# Shaping a minibinder against histidinol-phosphatase

On bacterial histidinol-phosphatase, a 91-residue minibinder covered a surface of loops and neighbouring helices, where aromatic and aliphatic side chains lay among acidic groups and exposed backbone. Every structure and binding outcome described here was computed, not measured.

Target sequence: MGWSSKAEYTKVDYQVHTFLSHDGRATMLEHCARAMALGLDEIGFTEHKDFDPNDPVVEYFDYDLFMDDIAYVRDLFRGRLRIRAGVEIDYQQWFEPDVRVWLSQYPFDYVLGCVHYVDARMIMTEEYVERFPTAREAYTRYYEEVLHSVESGLIDIVGHLEYAKRRGVPRFGAFDPQPYRDLLFTLFDLMVEKGTVLEINTAGLRQDARDFYPCRQTLEWYYERGGRLITFGSDAHHPDELAHYLLDAVRMAWDIGFREVAVFEKRQMSLLPLCKGRK

Starting binder sequence: MPKAEANRVAKQLAKKLAFLMKQRIKAGEELDYSPEEILDMVVGGVDVDGMDLSDDEKEVIKQMNKLYDSLTDDDIKEDFKAIYREVMGLN

Computed backbone of the complex, before any changes:
Amino acid sequence: MGWSSKAEYTKVDYQVHTFLSHDGRATMLEHCARAMALGLDEIGFTEHKDFDPNDPVVEYFDYDLFMDDIAYVRDLFRGRLRIRAGVEIDYQQWFEPDVRVWLSQYPFDYVLGCVHYVDARMIMTEEYVERFPTAREAYTRYYEEVLHSVESGLIDIVGHLEYAKRRGVPRFGAFDPQPYRDLLFTLFDLMVEKGTVLEINTAGLRQDARDFYPCRQTLEWYYERGGRLITFGSDAHHPDELAHYLLDAVRMAWDIGFREVAVFEKRQMSLLPLCKGRK
Amino acid sequence: MPKAEANRVAKQLAKKLAFLMKQRIKAGEELDYSPEEILDMVVGGVDVDGMDLSDDEKEVIKQMNKLYDSLTDDDIKEDFKAIYREVMGLN
């Protein structure tokens, strides 16, 4: 069945930041109130957690304060909005043991794994491309670190795949996934084997990439390799950004052939239909 | 606003301000205002737009003042100040 504007679709936003992240700009309550106004079925809060001891962000996330807010909004919105306690791990392989220890101590509904740095160099910055000077080298090293994150077994969801193009597009020009097809197939085969979910992230539509993370072609390859597990994220840092372009992302997934959205509770995945039916 | 919610939001805002100030120091900048002077600005509702503060710091200070001004209970106002001082390391 094709896309219909008269059908009702499941609305999930699984990457959201509050004042509990260093770069968040609103309270958890304000995000939940916005989620109610937008008619979201689920919202998942994924505050930043980093492990590089030289990064001042390492000490920013306060688990107890986060879970107190979660408990408060869950009580206030009981029966009306499903609210999940996630986390965004800023993954690098060199501190993977620290990530493992930390996650054993702090329970979450799900773990979103994101790559912003490789070997302590922010991807596609001057320091990064000094080490990886061509587009091919720079993007390949990024994808290898994403692969490491999946190999670790620590994450439930690969966050904003192709995020490297945020800074890569202004530096190298238009992004083409074709050179990375074999590496992406290796990544997707591993994700299918492990049951790792792929986030369709909308933040890139407002960034220099001017595209989803990942782009449609990469998402089609995920589907082609047997990938069926997806979720959605806006990367909202303010309620005005919540669910930004969500229905466009849902439409893209539907047109490719996806029919279910993955959701989490206490690290256990379940599947919801992407289409609820006609209004 | 319930007391517990006000205290949680106060702590979150104070931590964000502390982080922004630490980032300026790490970048080699000198701070024009001490944490106690900034608390006085928050409590007094001082217009910070013309001050030597970052845009992010100005916004957090405005949000802290908005929260503080919304508190009607003197005990909760004292909690706000105590939370700020604890986060900033001022005892």

The binder's first helix supplied most of the starting contacts, with a small contribution from its third. Each variant was made from the best design so far, called the reference, and compared with it. Mutations always refer to the binder, and target residues are marked as such.

## The first helix and its neighbour

Glu5Asp/Lys11Glu altered two residues early in the first helix. Glu5 had rested against target Tyr72 and hydrogen-bonded to it, while Lys11 had formed a salt bridge with target Asp62 and touched target Leu65. In silico, the variant's affinity declined sharply relative to the starting design.

Asp5 preserved the tyrosine contacts, but Glu11 lost the salt bridge, and binder Arg8 and Gln12 drew away from target Leu65. Placing a carboxylate near an aspartate was a plausible cause, although the two mutations were not separated.

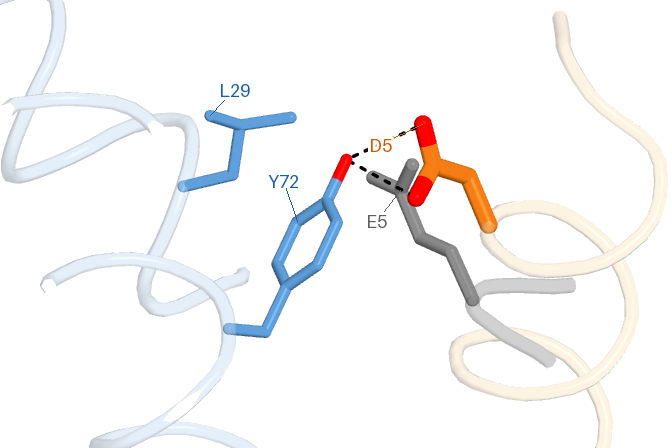
Glu5Asp is shown beside target Leu29 and Tyr72, with the old side chain in gray, the new one in orange and target residues in blue. In every panel, a dashed line is a polar contact in that particular model; the text counts only contacts that most of the models share.

Glu59Phe replaced a third-helix residue that had made no lasting contact with the target. This variant was predicted to gain a great deal of affinity, and it became the reference.

The new ring lay against target Phe19 and Arg25. Binder Asp56 also formed a salt bridge with that arginine, and binder Lys16 gained a hydrogen bond to the backbone of target Ser21. A phenyl ring can cover both an aromatic neighbour and the flat face of an arginine, which probably helped seat the binder on this loop.

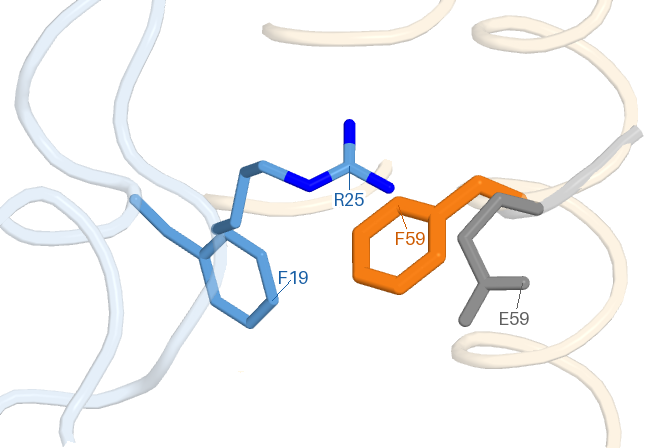
Glu59Phe is shown with target Phe19 and Arg25.

## The middle of the first helix

In Gln12Ile/Leu20His, the outgoing glutamine had touched target Phe19, Leu20 and Leu65 and hydrogen-bonded to target Asp69. The binder's own Leu20 had lacked a regular partner. For this pair, the computed binding verdict was favorable, and both mutations were carried forward.

Ile12 retained only the contacts with target Phe19 and Leu20, and His20 grazed target His22. Elsewhere, binder Lys16 reached target Tyr60, and binder Lys66 paired with target Glu30. Isoleucine suits a nonpolar patch and histidine a polar loop edge, but this comparison could credit neither individually.

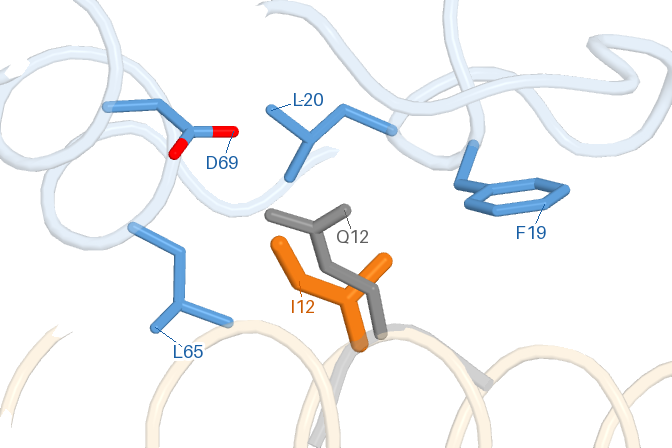
Gln12Ile appears among target Phe19, Leu20, Leu65 and Asp69.

Lys15Tyr/Gln23Val exchanged a lysine that was salt-bridged to target Asp62 and a glutamine that just reached target Pro56. Applied to the reference, the pair strongly disfavored predicted binding.

Tyr15 lay against target Tyr60 and Leu65 and hydrogen-bonded to the backbone of the former, while Val23 settled on target Pro56. These additions apparently could not make up for the missing salt bridge and for binder Arg8 losing touch with target Leu65 and Asp68.

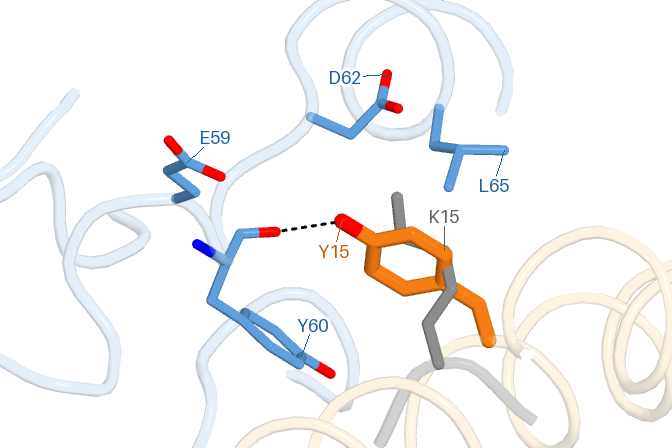
Lys15Tyr is drawn with target Glu59, Tyr60, Asp62 and Leu65.

Ile12Leu/Lys15Leu/Phe19Tyr changed three successive turns of the helix. Ile12 had touched target Phe19 and Leu20, Lys15 had paired with target Asp62, and binder Phe19 had nestled among target His22, Pro56, Val57 and Tyr60. The combination worsened modelled binding.

Leu12 added target Leu65 and Tyr19 kept the old ring's neighbours, but Leu15 only brushed target Tyr60 and Leu65. The lost charge pair was again a likely cost, though partly burying a new hydroxyl could also have contributed.

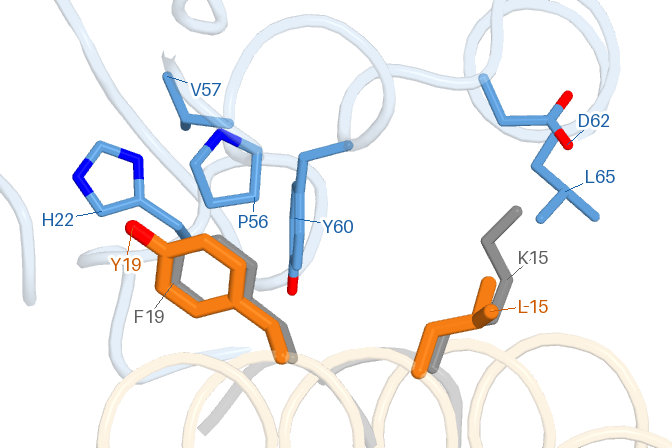
Phe19Tyr and Lys15Leu are shown with target His22, Pro56, Val57, Tyr60, Asp62 and Leu65.

## Along the length of the first helix

Arg8Asn/Leu13Gln put amides at two contact positions. Arg8 had stretched across target Leu65, Asp68 and Asp69, forming a salt bridge with the last, and Leu13 had leaned on target Phe19. The mutations severely compromised predicted affinity for the target.

The binder could not be placed with confidence, so no new contacts could be read. Removing a charge pair and a hydrophobic contact together may have left too little to fix the helix in position.

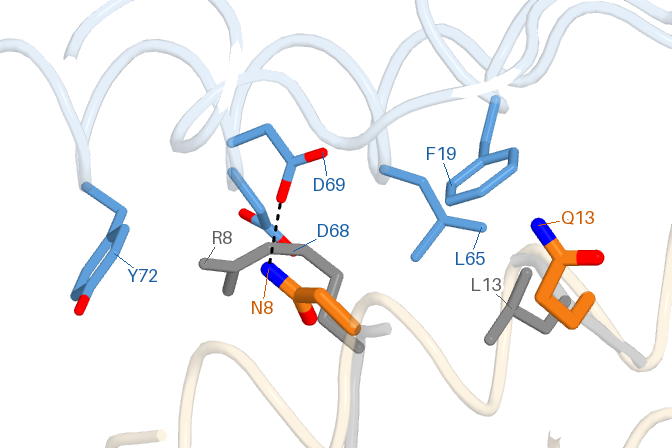
Arg8Asn and Leu13Gln are drawn with target Phe19, Leu65, Asp68, Asp69 and Tyr72.

Phe19Gln/Gln23Ala/Lys26Ile altered the far end of the helix. Binder Phe19 had filled the niche between target His22, Pro56, Val57 and Tyr60, Gln23 had grazed that proline, and Lys26 had hydrogen-bonded to the backbone of target Asn54. In silico, affinity fell far below that of the reference.

Gln19 held on to target Tyr60 alone, while Ala23 and Ile26 scarcely reached target Pro56. The vacated niche was the likeliest explanation, since a flexible amide offers little of a ring's broad nonpolar surface.

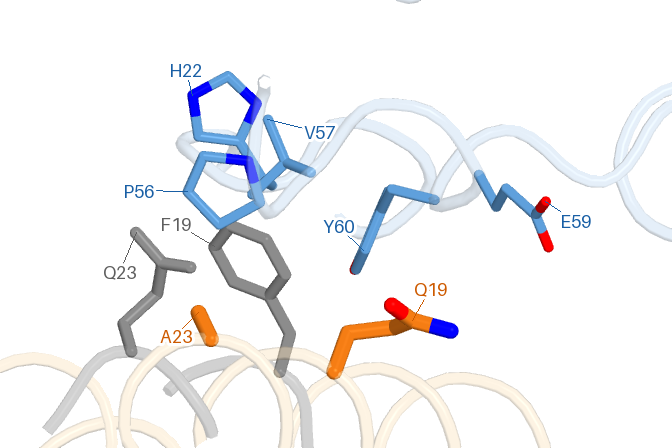
Phe19Gln and Gln23Ala appear beside target His22, Pro56, Val57, Glu59 and Tyr60.

Ile12Gln/Lys77Arg restored glutamine where isoleucine had touched target Phe19 and Leu20, and changed a fourth-helix lysine with no stable target contact. The variant was predicted to keep about the same affinity, and the reference stayed as it was.

Gln12 recovered its contact with target Leu65 and its hydrogen bond to target Asp69, while Arg77 found no partner. Position 12 thus seemed to accept either residue, hinting that His20 had mattered in the earlier gain.

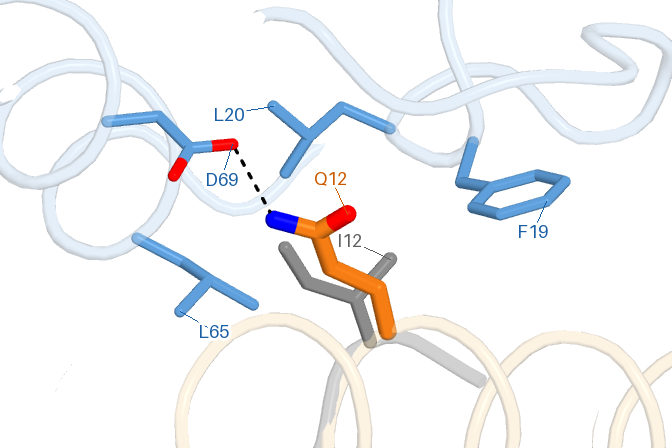
Ile12Gln is shown among target Phe19, Leu20, Leu65 and Asp69.

## The flanks of the interface

Phe59Glu returned glutamate to the third helix, in place of the ring that had covered target Phe19 and Arg25. Here the computed binding verdict was unfavorable.

Glu59 still touched target Phe19 but not the arginine, despite their opposite charges, and binder Lys16 lost its hydrogen bond to the backbone of target Ser21. As in the forward mutation, this site appeared to reward packing over charge.

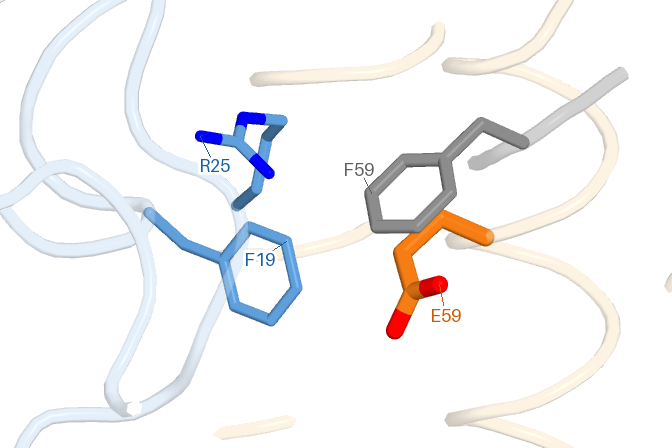
Phe59Glu is drawn beside target Phe19 and Arg25.

Glu5Gly removed a side chain that had rested on target Tyr72 while lying close to the like charge of target Asp69. Applied to the reference, it disfavored modelled binding.

Gly5 made no persistent target contact. Any relief from repulsion was probably outweighed by the lost packing and by glycine's tendency to loosen a helix.

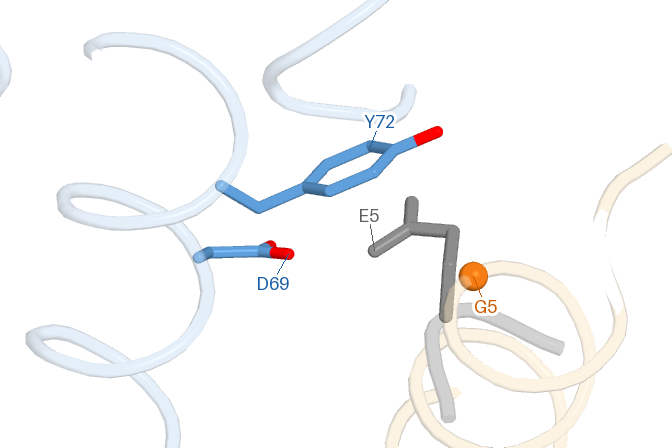
Glu5Gly is shown with target Asp69 and Tyr72.

## The target's loop and the helices around it

Arg8Ala/Lys16Leu/Phe59Ile involved both contacting helices. Arg8 had spanned target Leu65, Asp68 and Asp69, and Phe59 had covered target Phe19 and Arg25. Lys16 had touched target Phe19 and Tyr60 and hydrogen-bonded to the backbone of target Ser21, His22 and Gly24. Together, the mutations made predicted binding much worse.

The binder adopted a different pose, with Ala8 on target Tyr72, Leu16 on target Leu20 and Ile59 on target Arg25. Hydrocarbon side chains cannot supply the directional polar bonds that had presumably set its alignment, though no single mutation could be blamed.

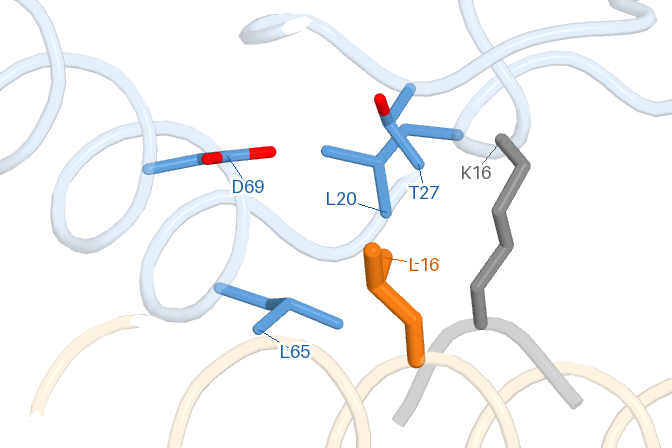
Lys16Leu is shown with target Leu20, Thr27, Leu65 and Asp69, with the old binder laid onto the new pose.

Val9Pro/Lys11Met/Phe19Thr replaced a valine touching target Thr27, a lysine touching target Leu65 and the ring in the niche beside target Pro56. These mutations greatly compromised computed affinity.

Met11 kept the leucine contact, but Pro9 had no regular partner and Thr19 reached only target Tyr60. The niche was again underfilled, and proline, which lacks a backbone amide hydrogen, may also have destabilized the helix.

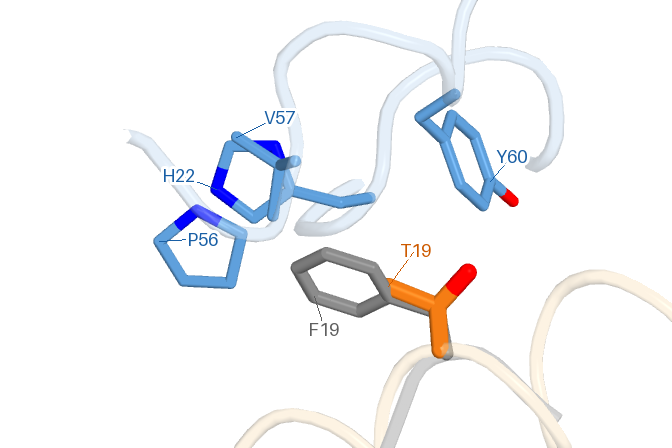
Phe19Thr appears among target His22, Pro56, Val57 and Tyr60.

Glu5Tyr/Lys16Gln/Lys26Ile exchanged three charged residues for neutral ones. Glu5 had sat by target Asp69 and Tyr72, Lys16 had bonded to the target's loop backbone, and Lys26 to the backbone of target Asn54. In silico, affinity improved over the reference, and this variant took its place.

Tyr5 lay against target Leu29 and Tyr72, without the former charge conflict, and Ile26 met target Pro56. Gln16 kept the backbone hydrogen bonds to target Ser21, His22 and Gly24 while fitting against target His22 and Tyr60. Binder His20 also gained a bond to the backbone of target His22. Any of these changes could have contributed.

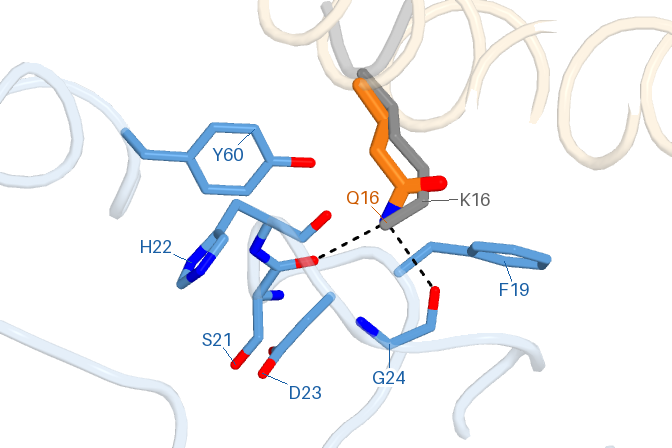
Lys16Gln is drawn with target Phe19, Ser21, His22, Asp23, Gly24 and Tyr60.

Tyr5Thr/Lys11Phe removed the ring that touched target Leu29 and Tyr72 and introduced one where lysine had touched target Leu65. The variant was predicted to lose affinity.

Thr5 reached only target Tyr72. Phe11 kept the leucine contact, but binder Lys15, one turn away, lost its salt bridge to target Asp62. Either reduced coverage at position 5 or a disturbed neighbour of position 11 could have explained the decline.

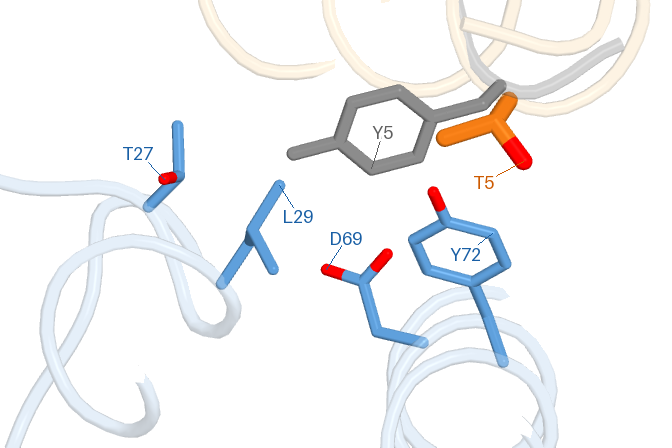
Tyr5Thr is shown beside target Thr27, Leu29, Asp69 and Tyr72.

Gln16Lys put lysine back where glutamine had bonded to the loop backbone and touched target His22 and Tyr60. The computed binding verdict on this single mutation was strongly unfavorable.

Lys16 bonded to the same backbone partners and traded packing against target His22 for target Phe19. So small a contact change did not explain so large an effect. One possibility was that an ammonium group cost more to strip of water in this loop than a neutral amide did.

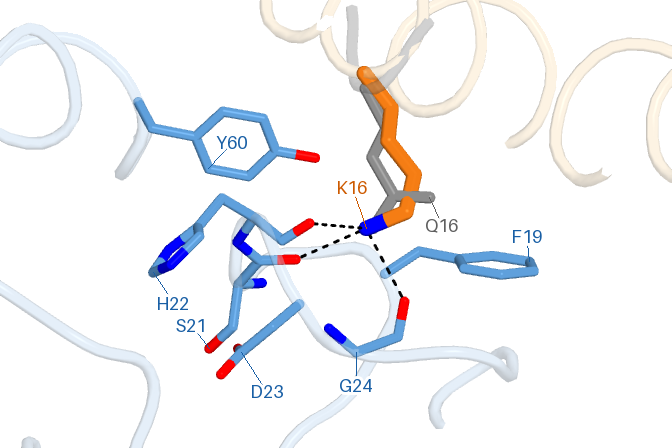
Gln16Lys appears with target Phe19, Ser21, His22, Asp23, Gly24 and Tyr60.

Gln16Trp placed an indole at the same position, where the amide had engaged the backbone of target Ser21, His22 and Gly24. Applied to the reference, it heavily disfavored predicted binding.

Trp16 touched target Phe19, His22 and Tyr60 but dropped the bond to target Ser21. Binder Lys11 left target Leu65, and binder Lys15 lost its salt bridge, suggesting that the bulky ring disturbed the fit of neighbouring turns.

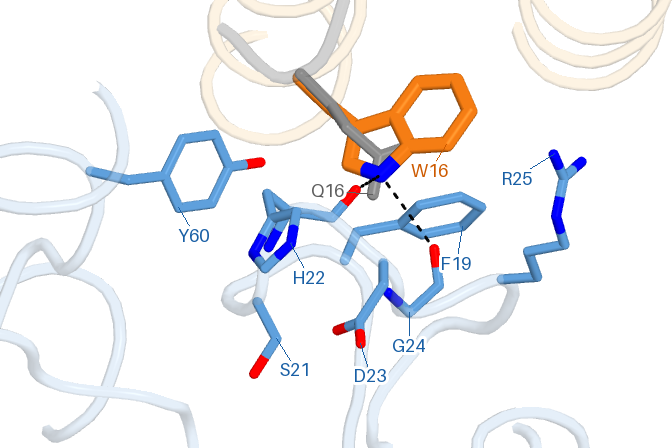
Gln16Trp is drawn with target Phe19, Ser21, His22, Asp23, Gly24, Arg25 and Tyr60.

Lys15Tyr, now on its own, replaced the lysine that paired with target Asp62 and lay along target Leu65. It made modelled binding far worse.

Tyr15 retained only the leucine contact. Binder Arg8 and Lys11 both lost that leucine, and binder Gln16 lost its bond to the backbone of target His22. Together with the earlier tyrosine and leucine variants, this suggested that position 15 needed a slender, positively charged side chain.

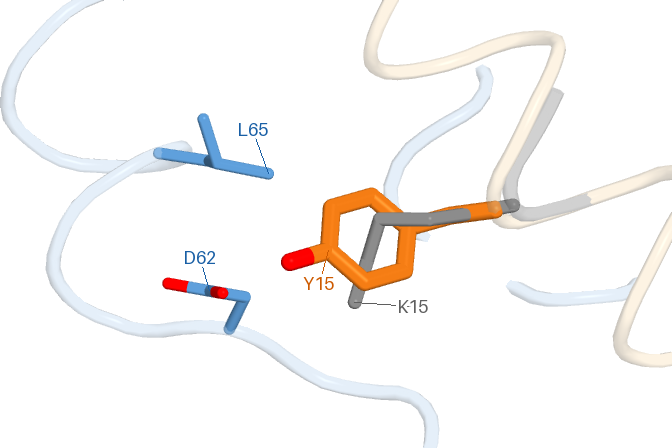
Lys15Tyr is shown with target Asp62 and Leu65.

## The interface as a whole

The best design carried Glu5Tyr/Gln12Ile/Lys16Gln/Leu20His/Lys26Ile/Glu59Phe. Its predicted binding was far better than that of the starting design, and its interface was modelled with confidence.

Final binder sequence: MPKAYANRVAKILAKQLAFHMKQRIIAGEELDYSPEEILDMVVGGVDVDGMDLSDDEKFVIKQMNKLYDSLTDDDIKEDFKAIYREVMGLN

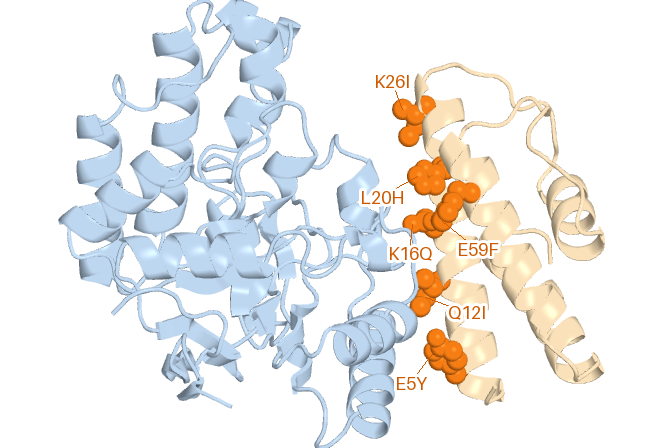
The whole final complex is shown with the target in pale blue, the binder in pale orange and the side chains that differ from the start as orange spheres.

The predictions favored a binder that satisfied the target's loop backbone, paired with its acidic residues and covered the nonpolar patches nearby. Single mutations gave the clearest support to a neutral amide at position 16 for the backbone of target Ser21, His22 and Gly24, lysine at 15 for target Asp62, and phenylalanine at 59 for target Phe19 and Arg25. Position 5 needed a side chain that reached target Tyr72, and tyrosine there also covered target Leu29.

Combined mutations gave less direct support to keeping binder Phe19 in its niche, Arg8 opposite target Asp69, Leu13 on target Phe19 and His20 beside the loop. Position 12 appeared to tolerate isoleucine or glutamine.

The predictions argued against lysine or a bulky ring at 16, uncharged replacements at 15, glutamate at 59 and glycine at 5. More tentatively, they disfavored smaller polar residues at 19, an acid at 11 and proline within the first helix. Added nonpolar contact was most promising where it left the central salt bridges and the hydrogen bonds to the loop intact.